Interviewer: This site on YqfT, an uncharacterized Bacillus subtilis protein, mixes oily helical surface with polar and charged groups. How does a minibinder cover the first while accommodating the second?

The target sequence is: MILFQRIILQRLNQATADDLLKYSKQYGISLTRSQAVEVANLLYGKNVNIFNESERMRLLKQVETITSKETAQTVNELFKQFTS

The starting minibinder is: LEEKLEELESFAAYFYRNNNSFMGDIVEELVSIIREMAEAGEASEEELEEEAEHALSTVRKLVQ

Computed backbone of the complex, before any changes:
Amino acid sequence: MILFQRIILQRLNQATADDLLKYSKQYGISLTRSQAVEVANLLYGKNVNIFNESERMRLLKQVETITSKETAQTVNELFKQFTS
Amino acid sequence: LEEKLEELESFAAYFYRNNNSFMGDIVEELVSIIREMAEAGEASEEELEEEAEHALSTVRKLVQ
Repeated sequence: MILFQRIILQRLNQATADDLLKYSKQYGISLTRSQAVEVANLLYGKNVNIFNESERMRLLKQVETITSKETAQTVNELFKQFTS
Repeated sequence: LEEKLEELESFAAYFYRNNNSFMGDIVEELVSIIREMAEAGEASEEELEEEAEHALSTVRKLVQ
């Protein structure tokens, strides 16, 4: 795994609800605090590897349920941009 | 190597100016790690050049 991807995974693994609210605003993604708490619970300490397609898709289905199909699609596009 | 790291620092500044601390922090951490590895002799110059070049390729796509 390349260094760039490792840093991203490490930051996501320690992401709090406040981090996710900050990130969502930076990317123009609408996220309520309740949604941020739920998504943070999917990530914190779980060692989700978003660069693994199976793990990413499993996470995004849960994110879709919490937020919306449009939000999950936007997040997926962002994750894919980091794999280049 | 130093030339690539300076370019990455310019991208980090760009991300901060555009209110994107997520990417700014990631790029700054990456540069810091590469510099530390270079100073410690823990990786070859070629390996560190490849890590820096990959990061540049990725961030260039993100700002396009």

Designer: Its second and third helices lie over the target's L3, F4, I7 and F82, while its N20 and S21 hydrogen-bond to the target's Y27 and Q26, respectively. All structures and outcomes here are computed, not measured. Each variant is compared with the baseline, the best design so far.

Interviewer: What does H54->Y do in the binder's third helix?

Designer: The modelled interaction gets weaker. Tyrosine keeps histidine's contact with target I2, reaches F4, and hydrogen-bonds to Q5 and the F82 backbone. Farther away, binder F22 loses its hold on target Q26 and Y27, so the local gains may come at the cost of fit elsewhere.

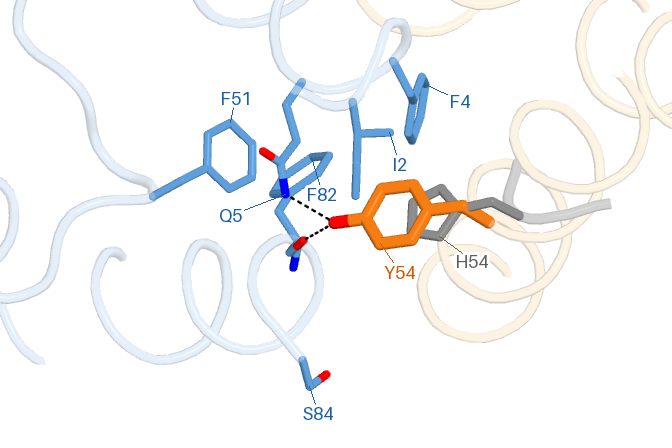
H54->Y, with the old side chain gray, the new one orange, and target I2, F4, Q5, F82 and S84 blue. In every panel, a dashed line is a polar contact in that particular model; the description keeps to bonds found in a majority of the models.

Interviewer: And F22->I, in the second helix?

Designer: It comes out behind in the prediction. Phenylalanine touches the target's Y23, Y27 and F82, whereas isoleucine meets K22, Y23 and Q26 and loses the backbone hydrogen bond to Q26. A broad ring probably suits that aromatic cluster better.

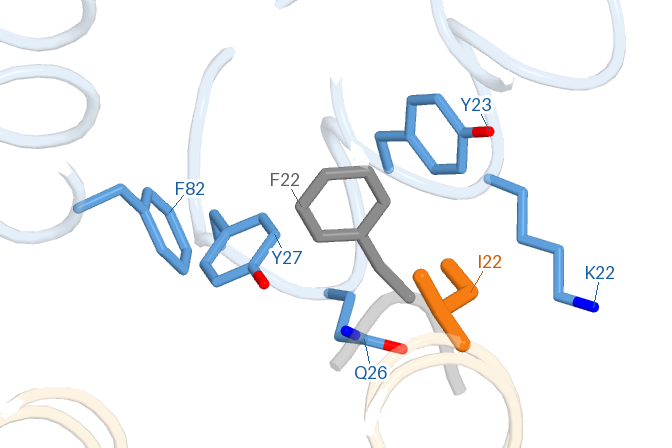
F22->I beside target K22, Y23, Q26, Y27 and F82.

Interviewer: What about E29->I with I33->Y, along the same helix?

Designer: The prediction is about level, so the baseline stays. Binder I29 still touches target I7 and R11 but gives up the salt bridge to R11. Binder Y33 stays against target L3 and I7 and adds a hydrogen bond to Q10. Loss and gain may cancel.

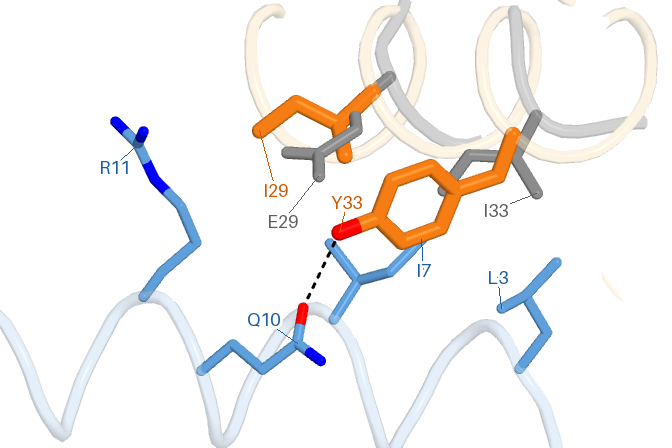
E29->I and I33->Y with target L3, I7, Q10 and R11.

Interviewer: How does T58->D fare in the third helix?

Designer: The modelled interaction gets much weaker. Threonine touches target F4 and F82, and aspartate keeps only F4. Stripping water from a charged group beside those rings is probably costly.

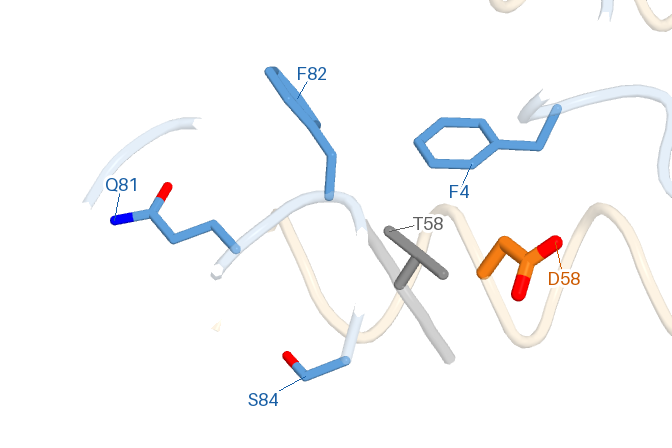
T58->D near target F4, Q81, F82 and S84.

Interviewer: What happens with H54->W?

Designer: This variant falls far behind in the prediction. Tryptophan touches target F4 and Q5 as well as I2, without tyrosine's hydrogen bonds, and binder F22 again loses its links to target Q26 and Y27. This baseline may have trouble accommodating the bulk.

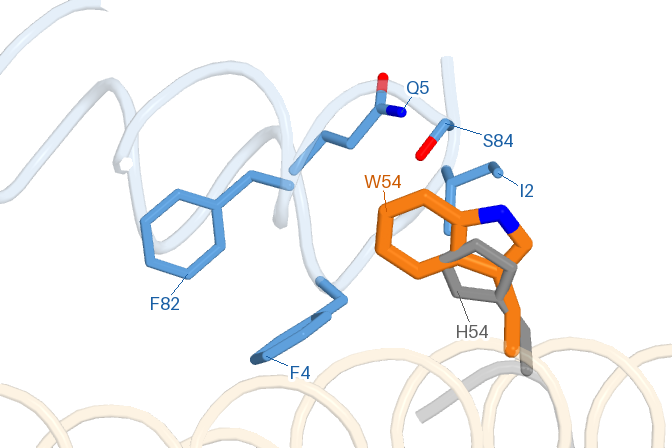
H54->W among target I2, F4, Q5, F82 and S84.

Interviewer: And I26->V in the second helix, with K61->R in the third?

Designer: The pair comes out slightly ahead in the prediction and becomes the baseline. Valine keeps the contacts with target F4, I7 and I8 but lets go of R11. Arginine stays against target S84 and adds a hydrogen bond to its backbone. Either mutation could be responsible.

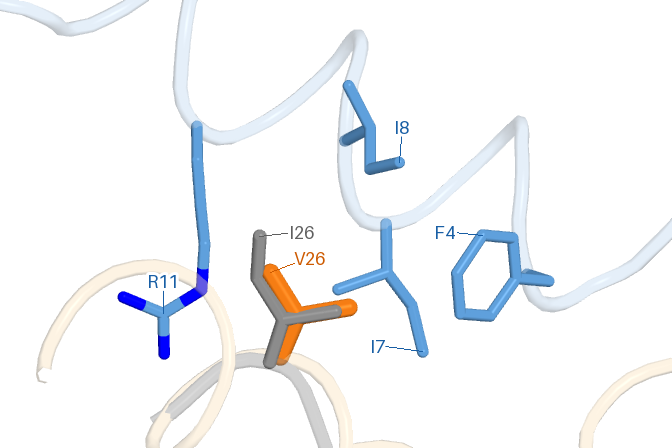
I26->V facing target F4, I7, I8 and R11.

Interviewer: From there, what do H54->E and V59->L do?

Designer: They make the modelled interaction much weaker. Binder residue 54 leaves target I2 for M1, hydrogen-bonding to its backbone, while leucine, also in the third helix, keeps valine's contact with F4. Binder N20 loses target Y27 too. That suggests a shifted fit, which I can't assign to either mutation alone.

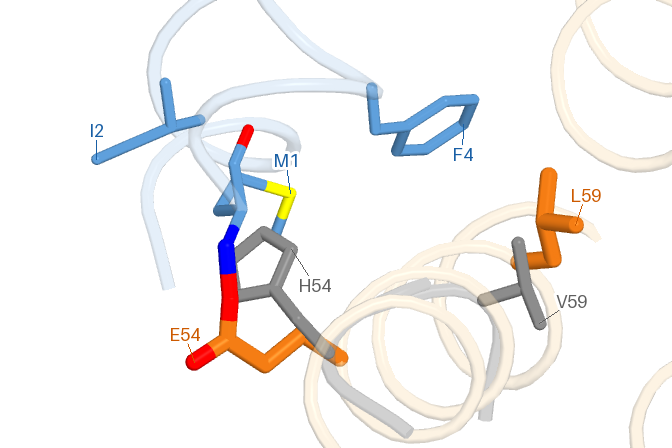
H54->E and V59->L with target M1, I2 and F4.

Interviewer: What about S21->T, at the start of the second helix, with V59->N?

Designer: It probably comes out behind in the prediction. Threonine preserves serine's hydrogen bonds to target Q26, but asparagine only grazes target F4, and binder F22 loses target F82. A polar group replacing valine beside F4 is a plausible cause, though it isn't isolated.

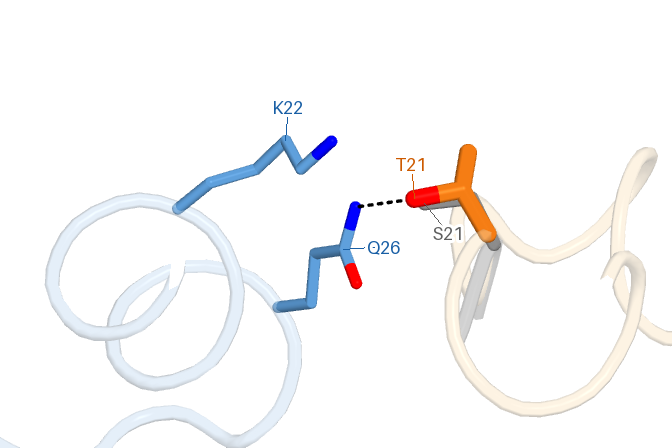
S21->T next to target K22 and Q26.

Interviewer: How about I33->T together with T58->I?

Designer: The modelled interaction gets slightly stronger, and both mutations carry forward. Binder T33 keeps target L3 but drops I7. Binder I58 keeps target F4 and adds S84, while binder R61 moves its hydrogen bond from the backbone of target S84 to that of T83. An oily residue at 58 may suit F4, which would fit the aspartate result, but the gain belongs to the pair.

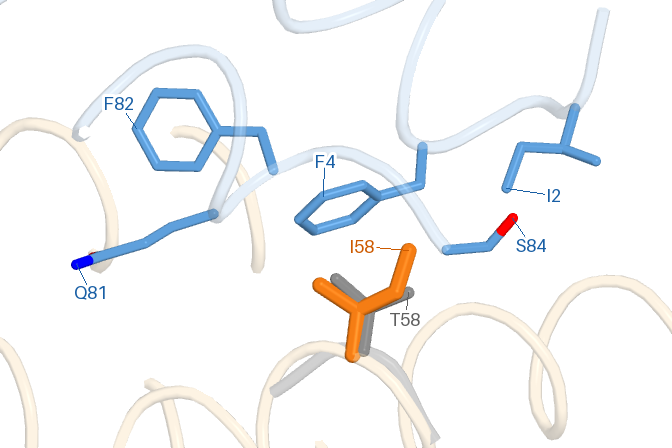
T58->I amid target I2, F4, Q81, F82 and S84.

Interviewer: What does L62->I do, near the end of the third helix?

Designer: It comes out ahead in the prediction and joins the baseline. Leucine touches target Q81 here, while isoleucine reaches F82 as well, although binder F22 loses its backbone hydrogen bond to target Q26. The side chains are isomers, so the benefit probably lies in where they branch.

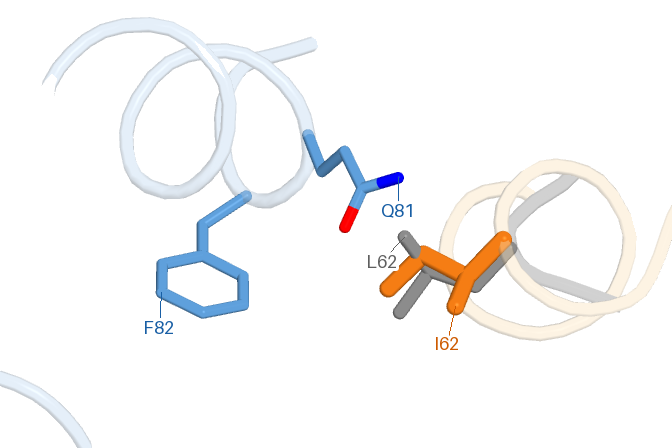
L62->I alongside target Q81 and F82.

Interviewer: And E51->Q with H54->Y, in the same helix?

Designer: The prediction hardly moves, and neither is kept. Glutamine retains glutamate's hydrogen bond to the target's L3 backbone and adds one to the M1 backbone. Tyrosine gains target F4 and a hydrogen bond to Q5. Binder T33 and I34 lose target L3, however, which may offset those additions.

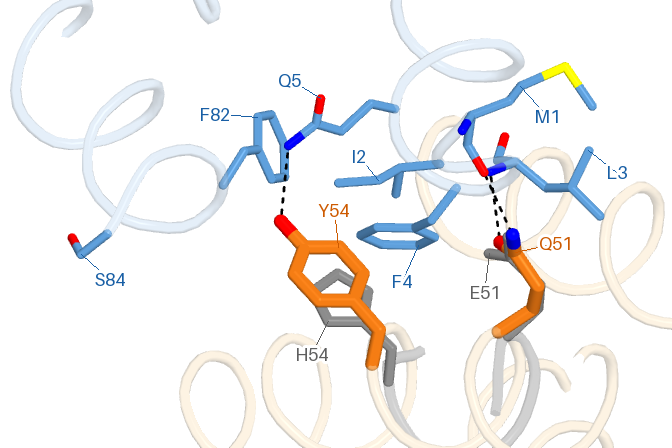
E51->Q and H54->Y near target M1, I2, L3, F4 and Q5.

Interviewer: What follows from S21->F?

Designer: A much weaker modelled interaction. Serine hydrogen-bonds to target Q26 through both side chain and backbone, whereas phenylalanine makes neither bond and scarcely reaches it. This spot seems to favor a small hydroxyl-bearing residue.

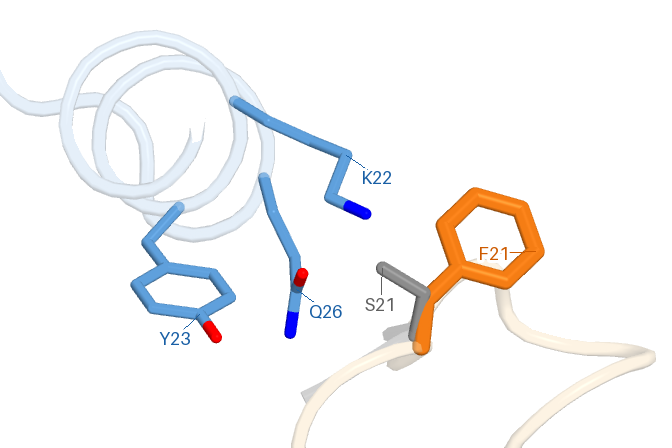
S21->F by target K22, Y23 and Q26.

Interviewer: How does H54->F compare?

Designer: It is roughly even in the prediction, so histidine stays. The ring keeps target I2 and adds F4 and S84, while binder D25 loses contact with target R11, and binder I34 with target L3. More contact at one position need not improve the whole interface.

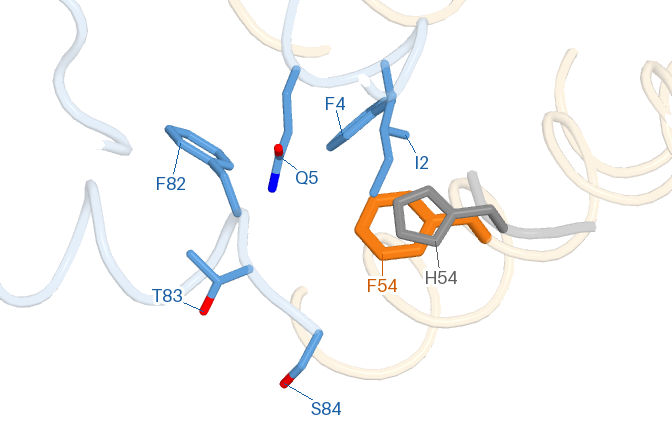
H54->F with target I2, F4, Q5, F82, T83 and S84.

Interviewer: What about N19->H and N20->V, in the loop before the second helix?

Designer: That variant comes out behind in the prediction. Binder residue 19 only brushes target Q26 either way. Valine still touches target Y27 but cannot make asparagine's hydrogen bond to it. That is the likelier cause, though the mutations aren't separated.

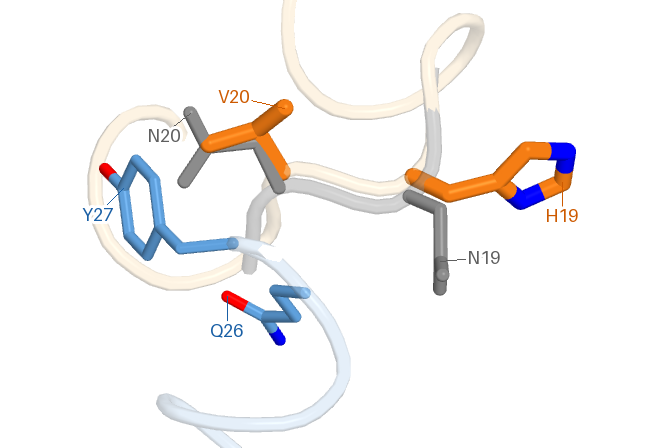
N19->H and N20->V beside target Q26 and Y27.

Interviewer: What if T33->I restores the starting residue?

Designer: The modelled interaction is essentially unchanged, and threonine stays. Isoleucine regains target I7 alongside L3, while binder H54 loses target I2. This hints that T58->I supplies the slight gain of the earlier pair.

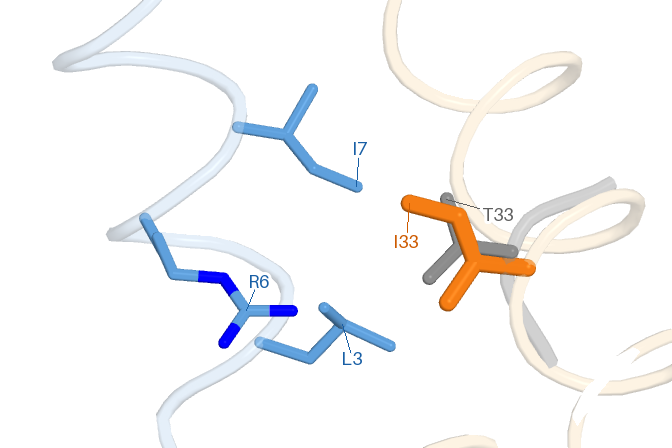
T33->I facing target L3, R6 and I7.

Interviewer: And H54->Y alone, on this baseline?

Designer: It comes out about level in the prediction and isn't kept. Tyrosine again adds target F4 and a hydrogen bond to Q5, while binder contacts with target L3, R11 and S84 thin out. The same mutation is unfavorable in the starting design, so its effect seems to depend on the surrounding residues. The contacts don't settle why.

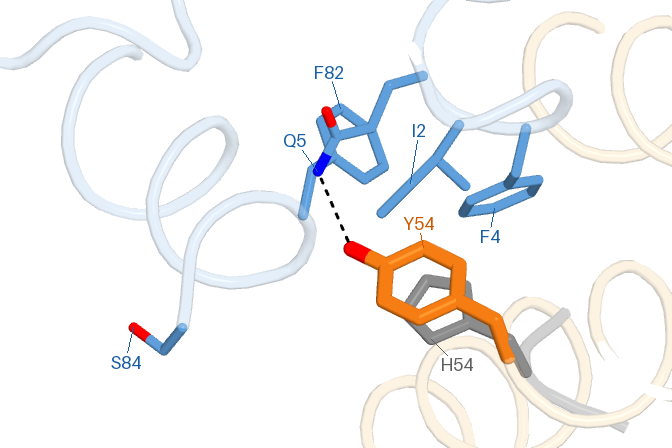
H54->Y among target I2, F4, Q5, F82 and S84.

Interviewer: Which design is best overall?

Designer: The one carrying I26->V, I33->T, T58->I, K61->R and L62->I. It comes out far ahead of the start in the prediction, and its interface is modelled with confidence.

Its sequence is: LEEKLEELESFAAYFYRNNNSFMGDVVEELVSTIREMAEAGEASEEELEEEAEHALSIVRRIVQ

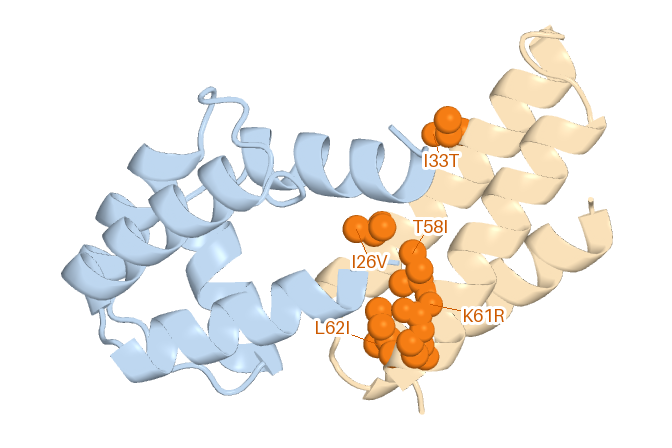
The final complex, with the target pale blue, the binder pale orange, and side chains that differ from the start as orange spheres.

Interviewer: So what does this target want from a binder?

Designer: The predictions favor an oily core. Binder M23, V26, L30 and I34 cover the target's L3, F4, I7 and I8, and an aromatic residue at binder 22 meets target Y23 and F82. Isoleucine suits binder 62, against target Q81 and F82, and probably 58, against F4.

At the rim, they favor small hydrogen-bonding residues at binder 20 and 21, facing target Y27 and Q26. Binder D25 and E29 form salt bridges with target R11, although position 29, like 33, appears to tolerate change.

They argue against a negative charge at binder 58, a bulky ring at 21 and losing the ring at 22. Less certainly, they disfavor a polar residue at 59 or an oily one at 20. At binder 54, no replacement tried comes out ahead of histidine in the prediction, even when it touches more of the target.